Scientist: The target is a cupin from an uncultured Caudovirales phage.

Target sequence: MIYCDIENTDYLIRAFDDSIDPMELKWHRDDEDRLIVSLDETDWQIQLEDKLPQNLNTAVFISRGEWHRVIKGTGELRVKIIKSHGFDK

Starting minibinder: QLLEKWKSRLKEEVDNNGNPVLLLAVELKKEDVPIFINFVSSRSSNMSLTEPEEDSDLYKAVVIFYGDGTATLDLFGADGEDSYSDII

Co-folded model of the target and the binder:
């Protein structure tokens, strides 16, 4: 497992260790909307399929089914992930 | 027809330094991958290619064409069970 989680009902905090293999940070998609922001200042980035890599120091919204990847920076990354099941209306 | 489709999908963006770049994100059948690699290579002076380790029938390709003539091309399988991985 490349991260550790602390989870509650509405969000989770996910920590990625500095020592992870960047090859584990694959392009992927999720089946629910997510809002992502780093708890600490970081040079780690996220790249959505149709955008340039962007920093995680401001919130990033990722739609359900949207391909994306994490780009490893230096040090630990601690992100707050707010999951929102897709609204059907 | 493929080349015209890909050219129409190019998106103009600006990098962190204010320089114009082009983005391209497409889905490719396995048989079209070599054609796409040649397309990217022919439009750049230097191409950095990241290939997937596993064989697949369907791929996603994400390309950035930089102003200095370099390009990055990421290829990854789009039909595997692990396309839905809980990373972020």
């Amino acid at each position: 497992m490349i991260y550790c989680d602390i989870e509650n009902t509405d969000y989770l905090i996910r920590a990625f260790d500095d020592s992870i293999d960047p090859m584990e940070l694959k392009w992927h998609r999720d089946d629910e909307d997510r809002l992502i922001v780093s708890l600490d200042e970081t040079d780690w980035q996220i790249q959505l399929e149709d955008k340039l890599p962007q920093n995680l120091n401001t919130a990033v919204f990722i739609s359900r089914g949207e391909w994306h990847r994490v780009i490893k920076g230096t040090g630990e990354l601690r992100v707050k992930i707010i999951k929102s099941h897709g609204f059907d209306k | 027809q493929l080349l015209e489709k890909w050219k129409s999908r190019l998106k103009e963006e600006v990098d962190n330094n204010g320089n114009p770049v082009l983005l391209l994100a497409v889905e490719l059948k396995k048989e079209d991958v070599p054609i796409f690699i040649n397309f990217v290579s022919s439009r750049s002076s230097n191409m950095s290619l990241t290939e997937p380790e596993e064989d697949s029938d369907l791929y996603k390709a994400v390309v950035i064409f930089y102003g200095d003539g370099t390009a990055t091309l990421d290829l990854f399988g789009a039909d595997g069970e692990d396309s839905y991985s809980d990373i972020i």

Colleague: All structures and binding effects here come from computation rather than measurement.

Scientist: In the binder, how do A to S at position 25 and S to A at 83 look for binding?

Colleague: Promising: predicted binding improves. S25 stays against the target's E49 and adds a hydrogen bond that alanine's side chain cannot make. A83 keeps serine's backbone hydrogen bond with target R29 and its contact with W67. The new bond may help, but neither replacement is tested alone. Both enter the working design.

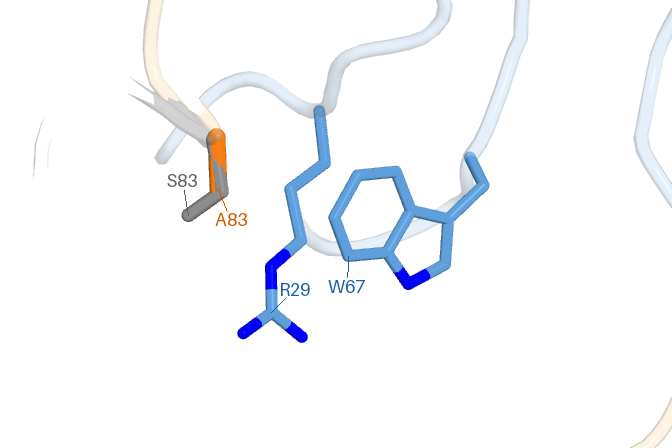
S to A at binder position 83 near target R29 and W67, with the old side chain gray, the new one orange and target residues blue. The close-ups each come from a single predicted structure, whose polar contacts are dashed; the text goes by what most predictions agree on, which may be fewer bonds.

Scientist: Does the variant with D to F at 15 and F to V at 76 outperform the working design?

Colleague: No, it is predicted to underperform badly. F15 rests against target L52, which aspartate only grazed. However, F76 lay against both target tryptophans, W27 and W67, and valine reaches only W67. Losing that aromatic coverage plausibly outweighs the gain.

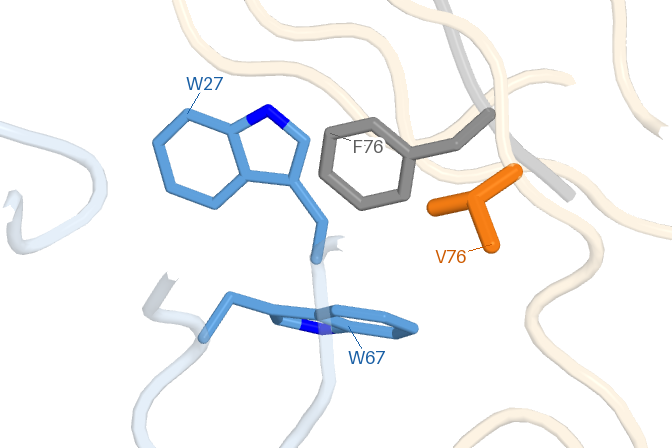
F to V at binder position 76, with target W27 and W67.

Scientist: Does S to K at 25 improve binding?

Colleague: No, it makes predicted binding much worse. Serine hydrogen-bonded to target E49, and lysine might seem a natural partner for that acid. But this complex cannot be modelled reliably, so there are no new contacts to explain the drop.

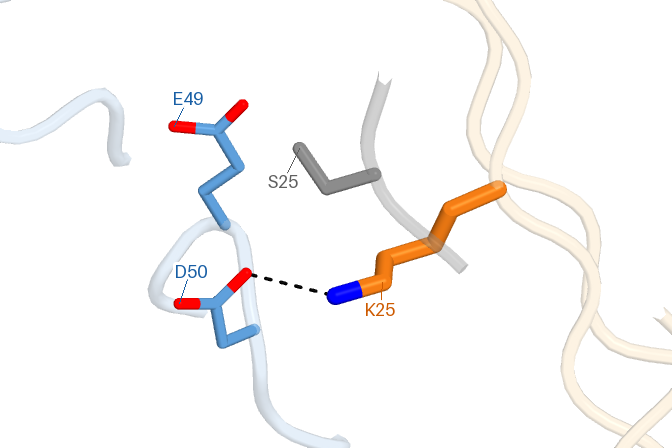
S to K at binder position 25, with target E49 and D50.

Scientist: Do V to A at 14 and L to F at 23 compromise binding?

Colleague: Yes, in the prediction they do. Position 14 hardly reaches target L52 either way. F23 keeps leucine's contacts with target K51 and L52 and adds D50, but the binder's K11 loses its hydrogen bond to the D50 backbone, and S25 shifts its bond to the E49 backbone. The ring may unsettle this loop.

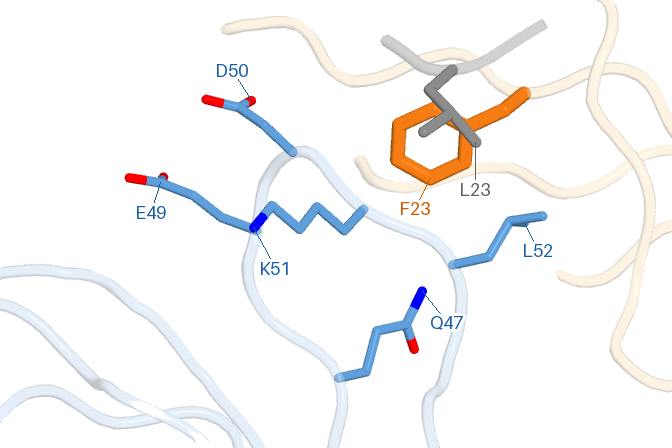
L to F at binder position 23, with target Q47, E49, D50, K51 and L52.

Scientist: How do V to M at 21 and V to I at 62 look?

Colleague: Poor; modelled binding deteriorates. M21 still meets target L52, and I62 still meets W27 and E49. These larger strand residues find no new partners, though the contacts don't show why binding suffers.

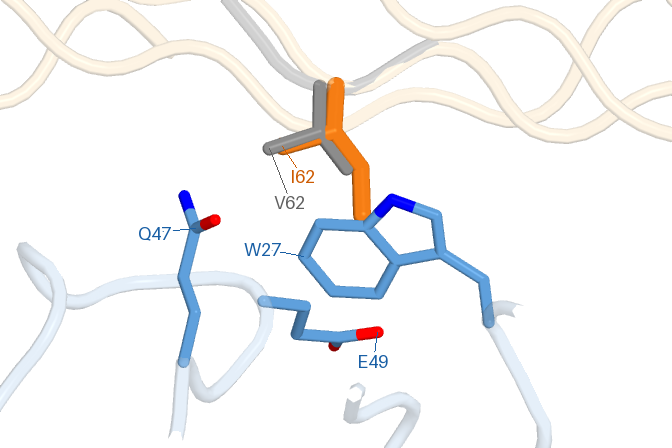
V to I at binder position 62, with target W27, Q47 and E49.

Scientist: Does the variant with K to H at 11 outperform the working design?

Colleague: No, they are predicted to perform alike. Histidine preserves the hydrogen bond to the backbone of target D50 and also leans against that residue. Either polar side chain seems to serve, and K11 stays.

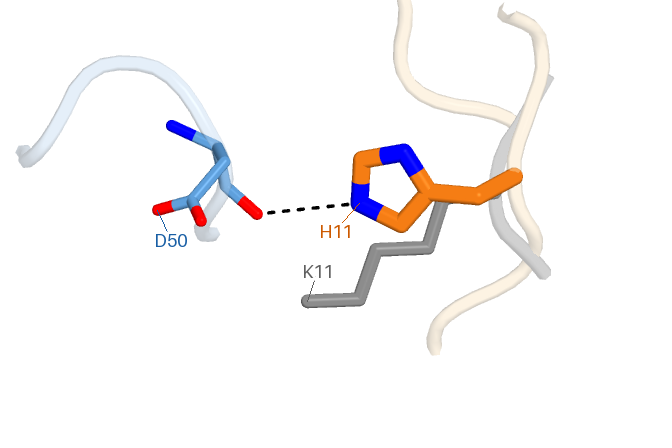
K to H at binder position 11, with target D50.

Scientist: Do L to F at 28 and G to A at 77 improve binding?

Colleague: Yes, computed binding improves. Position 28 has no lasting target contact before or after, position 77 only brushes target W67, and the binder's A78 actually loses contact with W67. The interface doesn't explain the gain, though these strand replacements might steady the binder's fold. Both are carried forward.

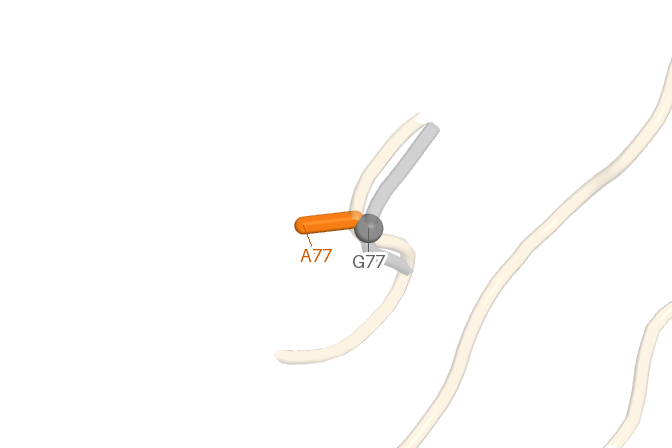
G to A at binder position 77, with no target residue close enough to draw.

Scientist: Do A to L at 78 and D to E at 86 compromise binding?

Colleague: Yes, they are expected to weaken it. L78 makes fuller contact with target W67, while E86 gives up aspartate's faint touch on Y3. Elsewhere, the binder's S25 trades its hold on the E49 side chain for a backbone bond, and L23 slips from target L52 to D50. Those shifts may be the cost.

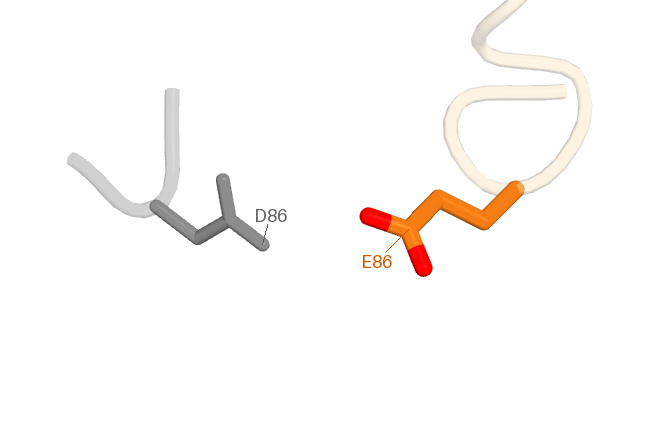
D to E at binder position 86, with the old binder laid onto the new pose and no target residue near enough to draw.

Scientist: How do V to A at 21 and I to F at 64 look?

Colleague: Very poor; predicted binding falls sharply. Both original residues touched target L52. Alanine no longer reaches it, while F64 keeps it and spreads to Q47 and K51. That suggests a ring on one side cannot make up for a gap on the other.

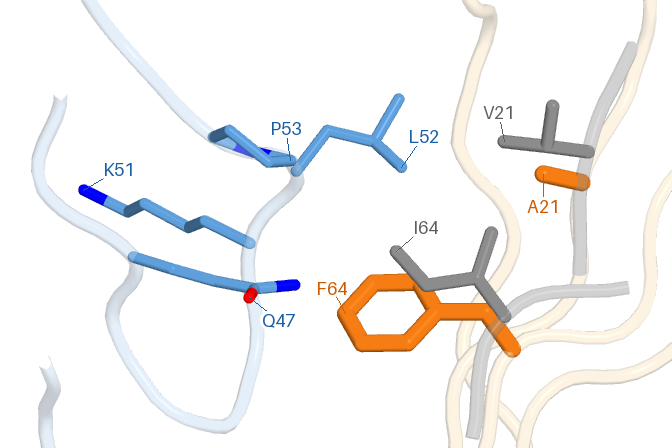
V to A at binder position 21 and I to F at 64, with target Q47, K51, L52 and P53.

Scientist: Does the variant with A to M at 78 and S to A at 85 outperform the working design?

Colleague: No, they come out about even in the prediction. M78 settles against target W67 and forms a backbone hydrogen bond to R29, while position 85 remains at the fringe of H28 and D30. The added contact brings no net benefit, so neither is kept.

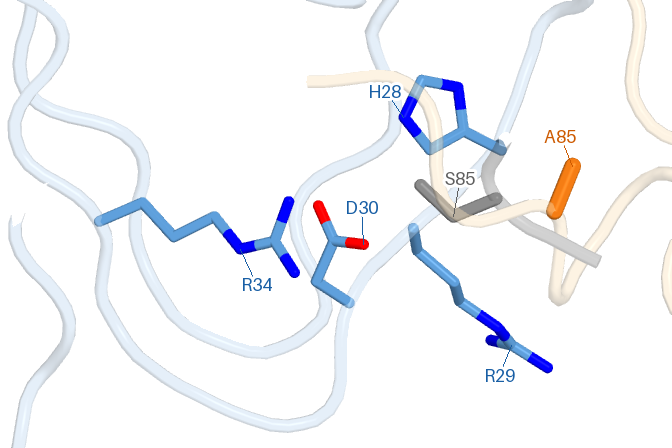
S to A at binder position 85, with target H28, R29, D30 and R34.

Scientist: Do S to Y at 25 and F to I at 76 improve binding?

Colleague: No, they make modelled binding worse. Y25 still hydrogen-bonds to target E49 and extends to D50, and I76 still touches both tryptophans. But the binder's K60 loses its salt bridge with E49, and V62 loses contact with it too. Tyrosine may crowd them out, and isoleucine lacks a flat aromatic face.

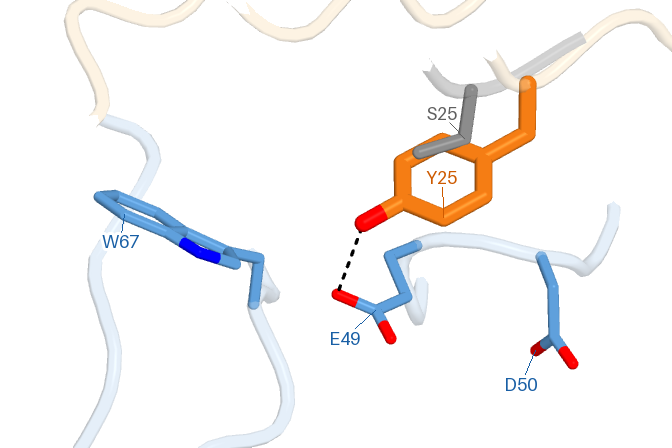
S to Y at binder position 25, with target E49, D50 and W67.

Scientist: Does F to Y at 76 compromise binding?

Colleague: Yes, severely, by prediction. The ring still lies against target W27 and W67, but the binder's S25 lets go of E49 and L23 leaves L52. The only chemical difference is a hydroxyl, so I infer that this site has little room for an added polar group.

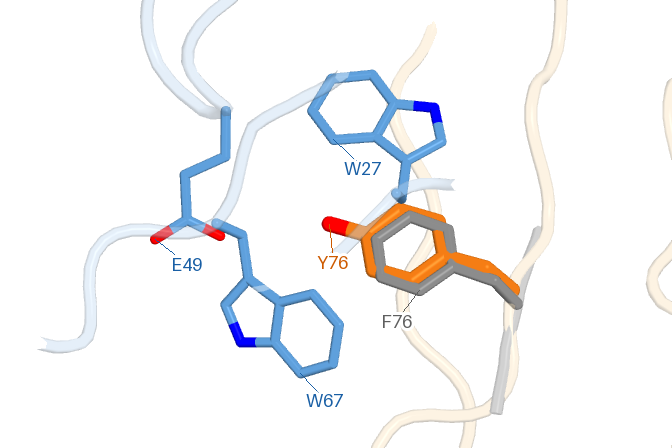
F to Y at binder position 76, with target W27, E49 and W67.

Scientist: How does E to K at 53 look?

Colleague: Promising: computed binding improves. This loop glutamate formed a salt bridge with target K26. Lysine instead lies against target M23, while the binder's D82 pairs with K26. The target's lysine thus keeps an acidic partner, and the new M23 contact may supply the gain. K53 joins the working design.

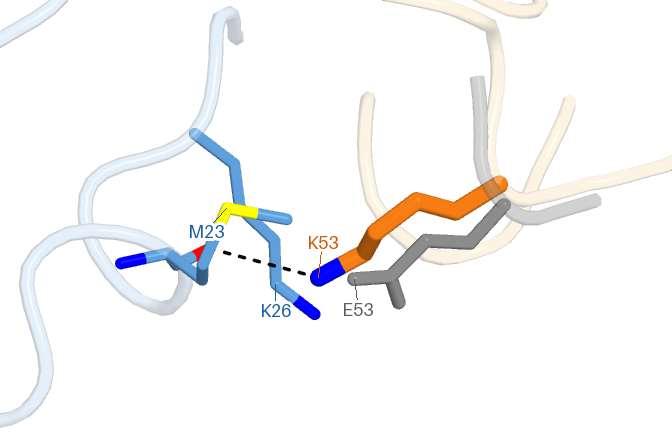
E to K at binder position 53, with target M23 and K26.

Scientist: Does the variant with D to S at 32 and D to E at 74 outperform the working design?

Colleague: No, it is predicted to underperform. Position 32, in a helix, makes no stable target contact in either form. E74 retains aspartate's hydrogen bond to target W27 and salt bridge with R69, so the contacts offer no clear reason.

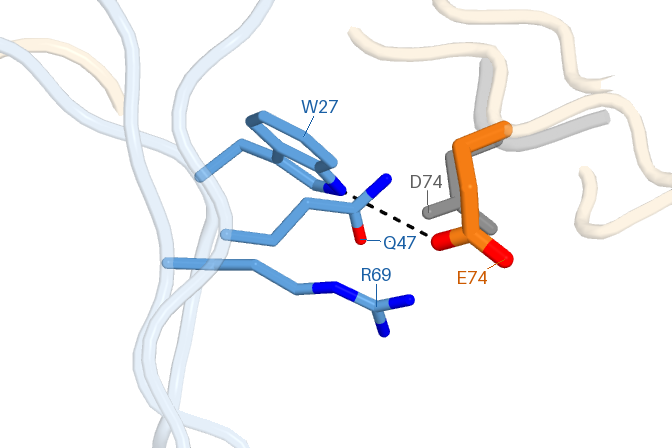
D to E at binder position 74, with target W27, Q47 and R69.

Scientist: Do K to F at 11 and V to F at 21 improve binding?

Colleague: No, predicted binding is far worse. F11 touches target D50 but cannot make lysine's hydrogen bond to its backbone, while F21 meets L52 as valine did. The binder's R9 gains salt bridges with E49 and D50, evidently not enough. The lost bond or the added bulk could be responsible.

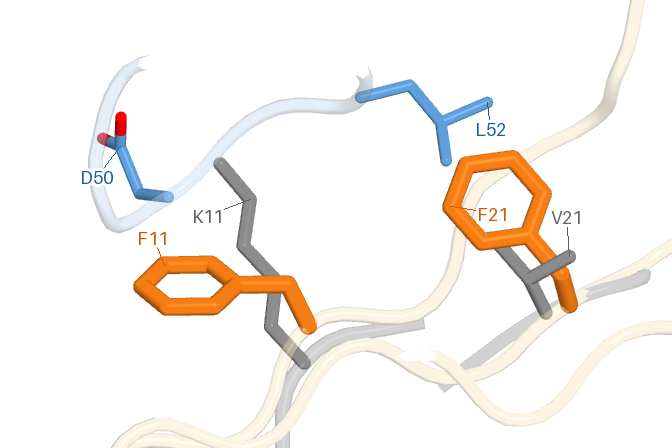
K to F at binder position 11 and V to F at 21, with target D50 and L52.

Scientist: Do V to L at 14 and S to Y at 25 compromise binding?

Colleague: Yes, the modelled loss is large. L14, like valine, only skims target L52. Y25 keeps the hydrogen bond to E49 and adds D50, but again the binder's K60 salt bridge and V62 contact with E49 disappear. That repetition points toward crowding by tyrosine, without isolating it.

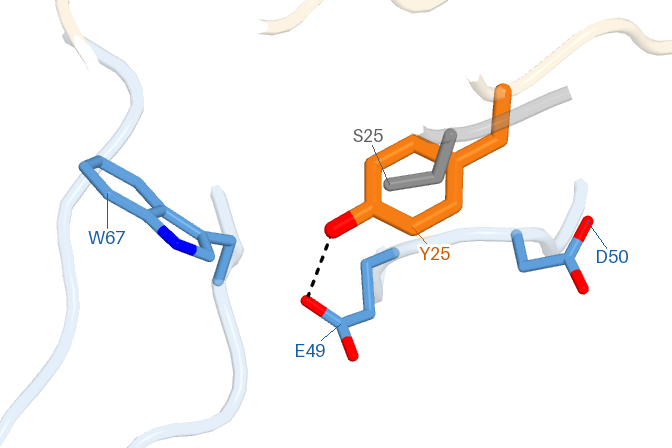
S to Y at binder position 25, with target E49, D50 and W67.

Scientist: How does D to E at 74 look on its own?

Colleague: Poor; predicted binding deteriorates. Glutamate keeps the bonds to target W27 and R69, and even lies closer against R69. So this replacement is costly without the change at 32. Presumably the shorter aspartate makes those bonds with better geometry or less lost flexibility.

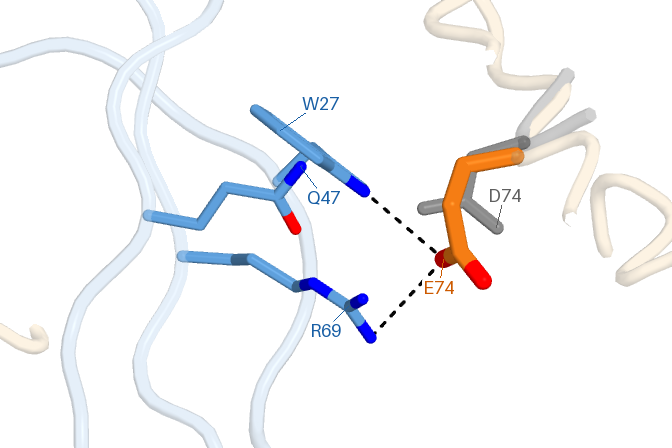
D to E at binder position 74, with target W27, Q47 and R69.

Scientist: Does the variant with D to L at 74 and D to N at 82 outperform the working design?

Colleague: No, it is expected to fall far short. L74 touches target W27 but forfeits the hydrogen bond and the R69 salt bridge. Neutral N82 loses the salt bridge with K26, and the binder's S25 and V62 release E49. Removing both acids probably hurts, though their shares cannot be separated.

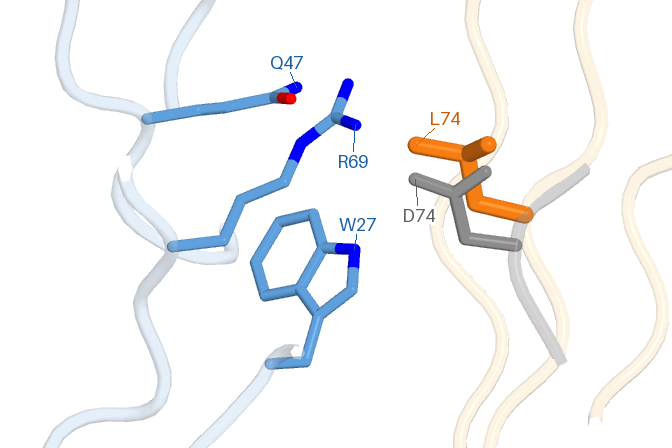
D to L at binder position 74, with target W27, Q47 and R69.

Scientist: Which design is best overall?

Colleague: The one combining S25, F28, K53, A77 and A83. It is predicted to bind far better than the start, with a confidently modelled interface.

Final sequence: QLLEKWKSRLKEEVDNNGNPVLLLSVEFKKEDVPIFINFVSSRSSNMSLTEPKEDSDLYKAVVIFYGDGTATLDLFAADGEDAYSDII

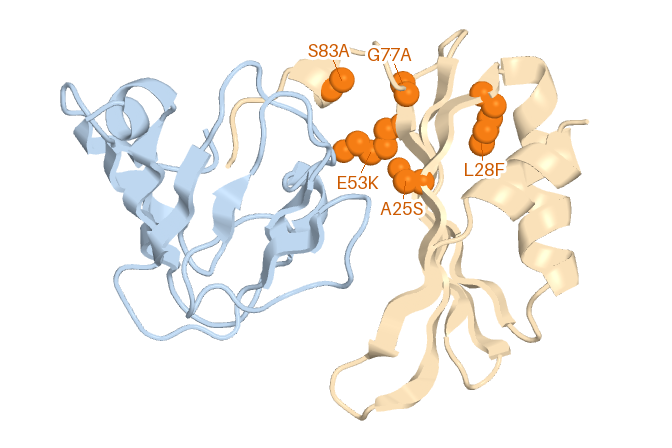
The final complex, with the target pale blue, the binder pale orange and side chains that differ from the start as orange spheres.

Scientist: What does this target want from a binder?

Colleague: The predictions favor phenylalanine at binder position 76 against target W27 and W67, and aspartate at 74 bonding to W27 and R69. Target E49 suits a small hydroxyl at 25, with K60 and V62 alongside. Target L52 suits the moderate aliphatic side chains V21, L23 and I64, while lysine or histidine at 11 bonds to the D50 backbone. Lysine at 53 meets target M23, with D82 serving K26.

The binder's tail also contributes in the final model, though it is little explored. A83 bonds to the target's R29 backbone, D86 pairs with R14 and R34, and I87 and I88 supply hydrophobic contact around F16.

The predictions disfavor lysine at 25, tyrosine at 76 and a longer acid at 74. They also argue against added bulk around target E49 and L52, and against stripping the acids at 74 and 82, though that evidence comes from paired replacements.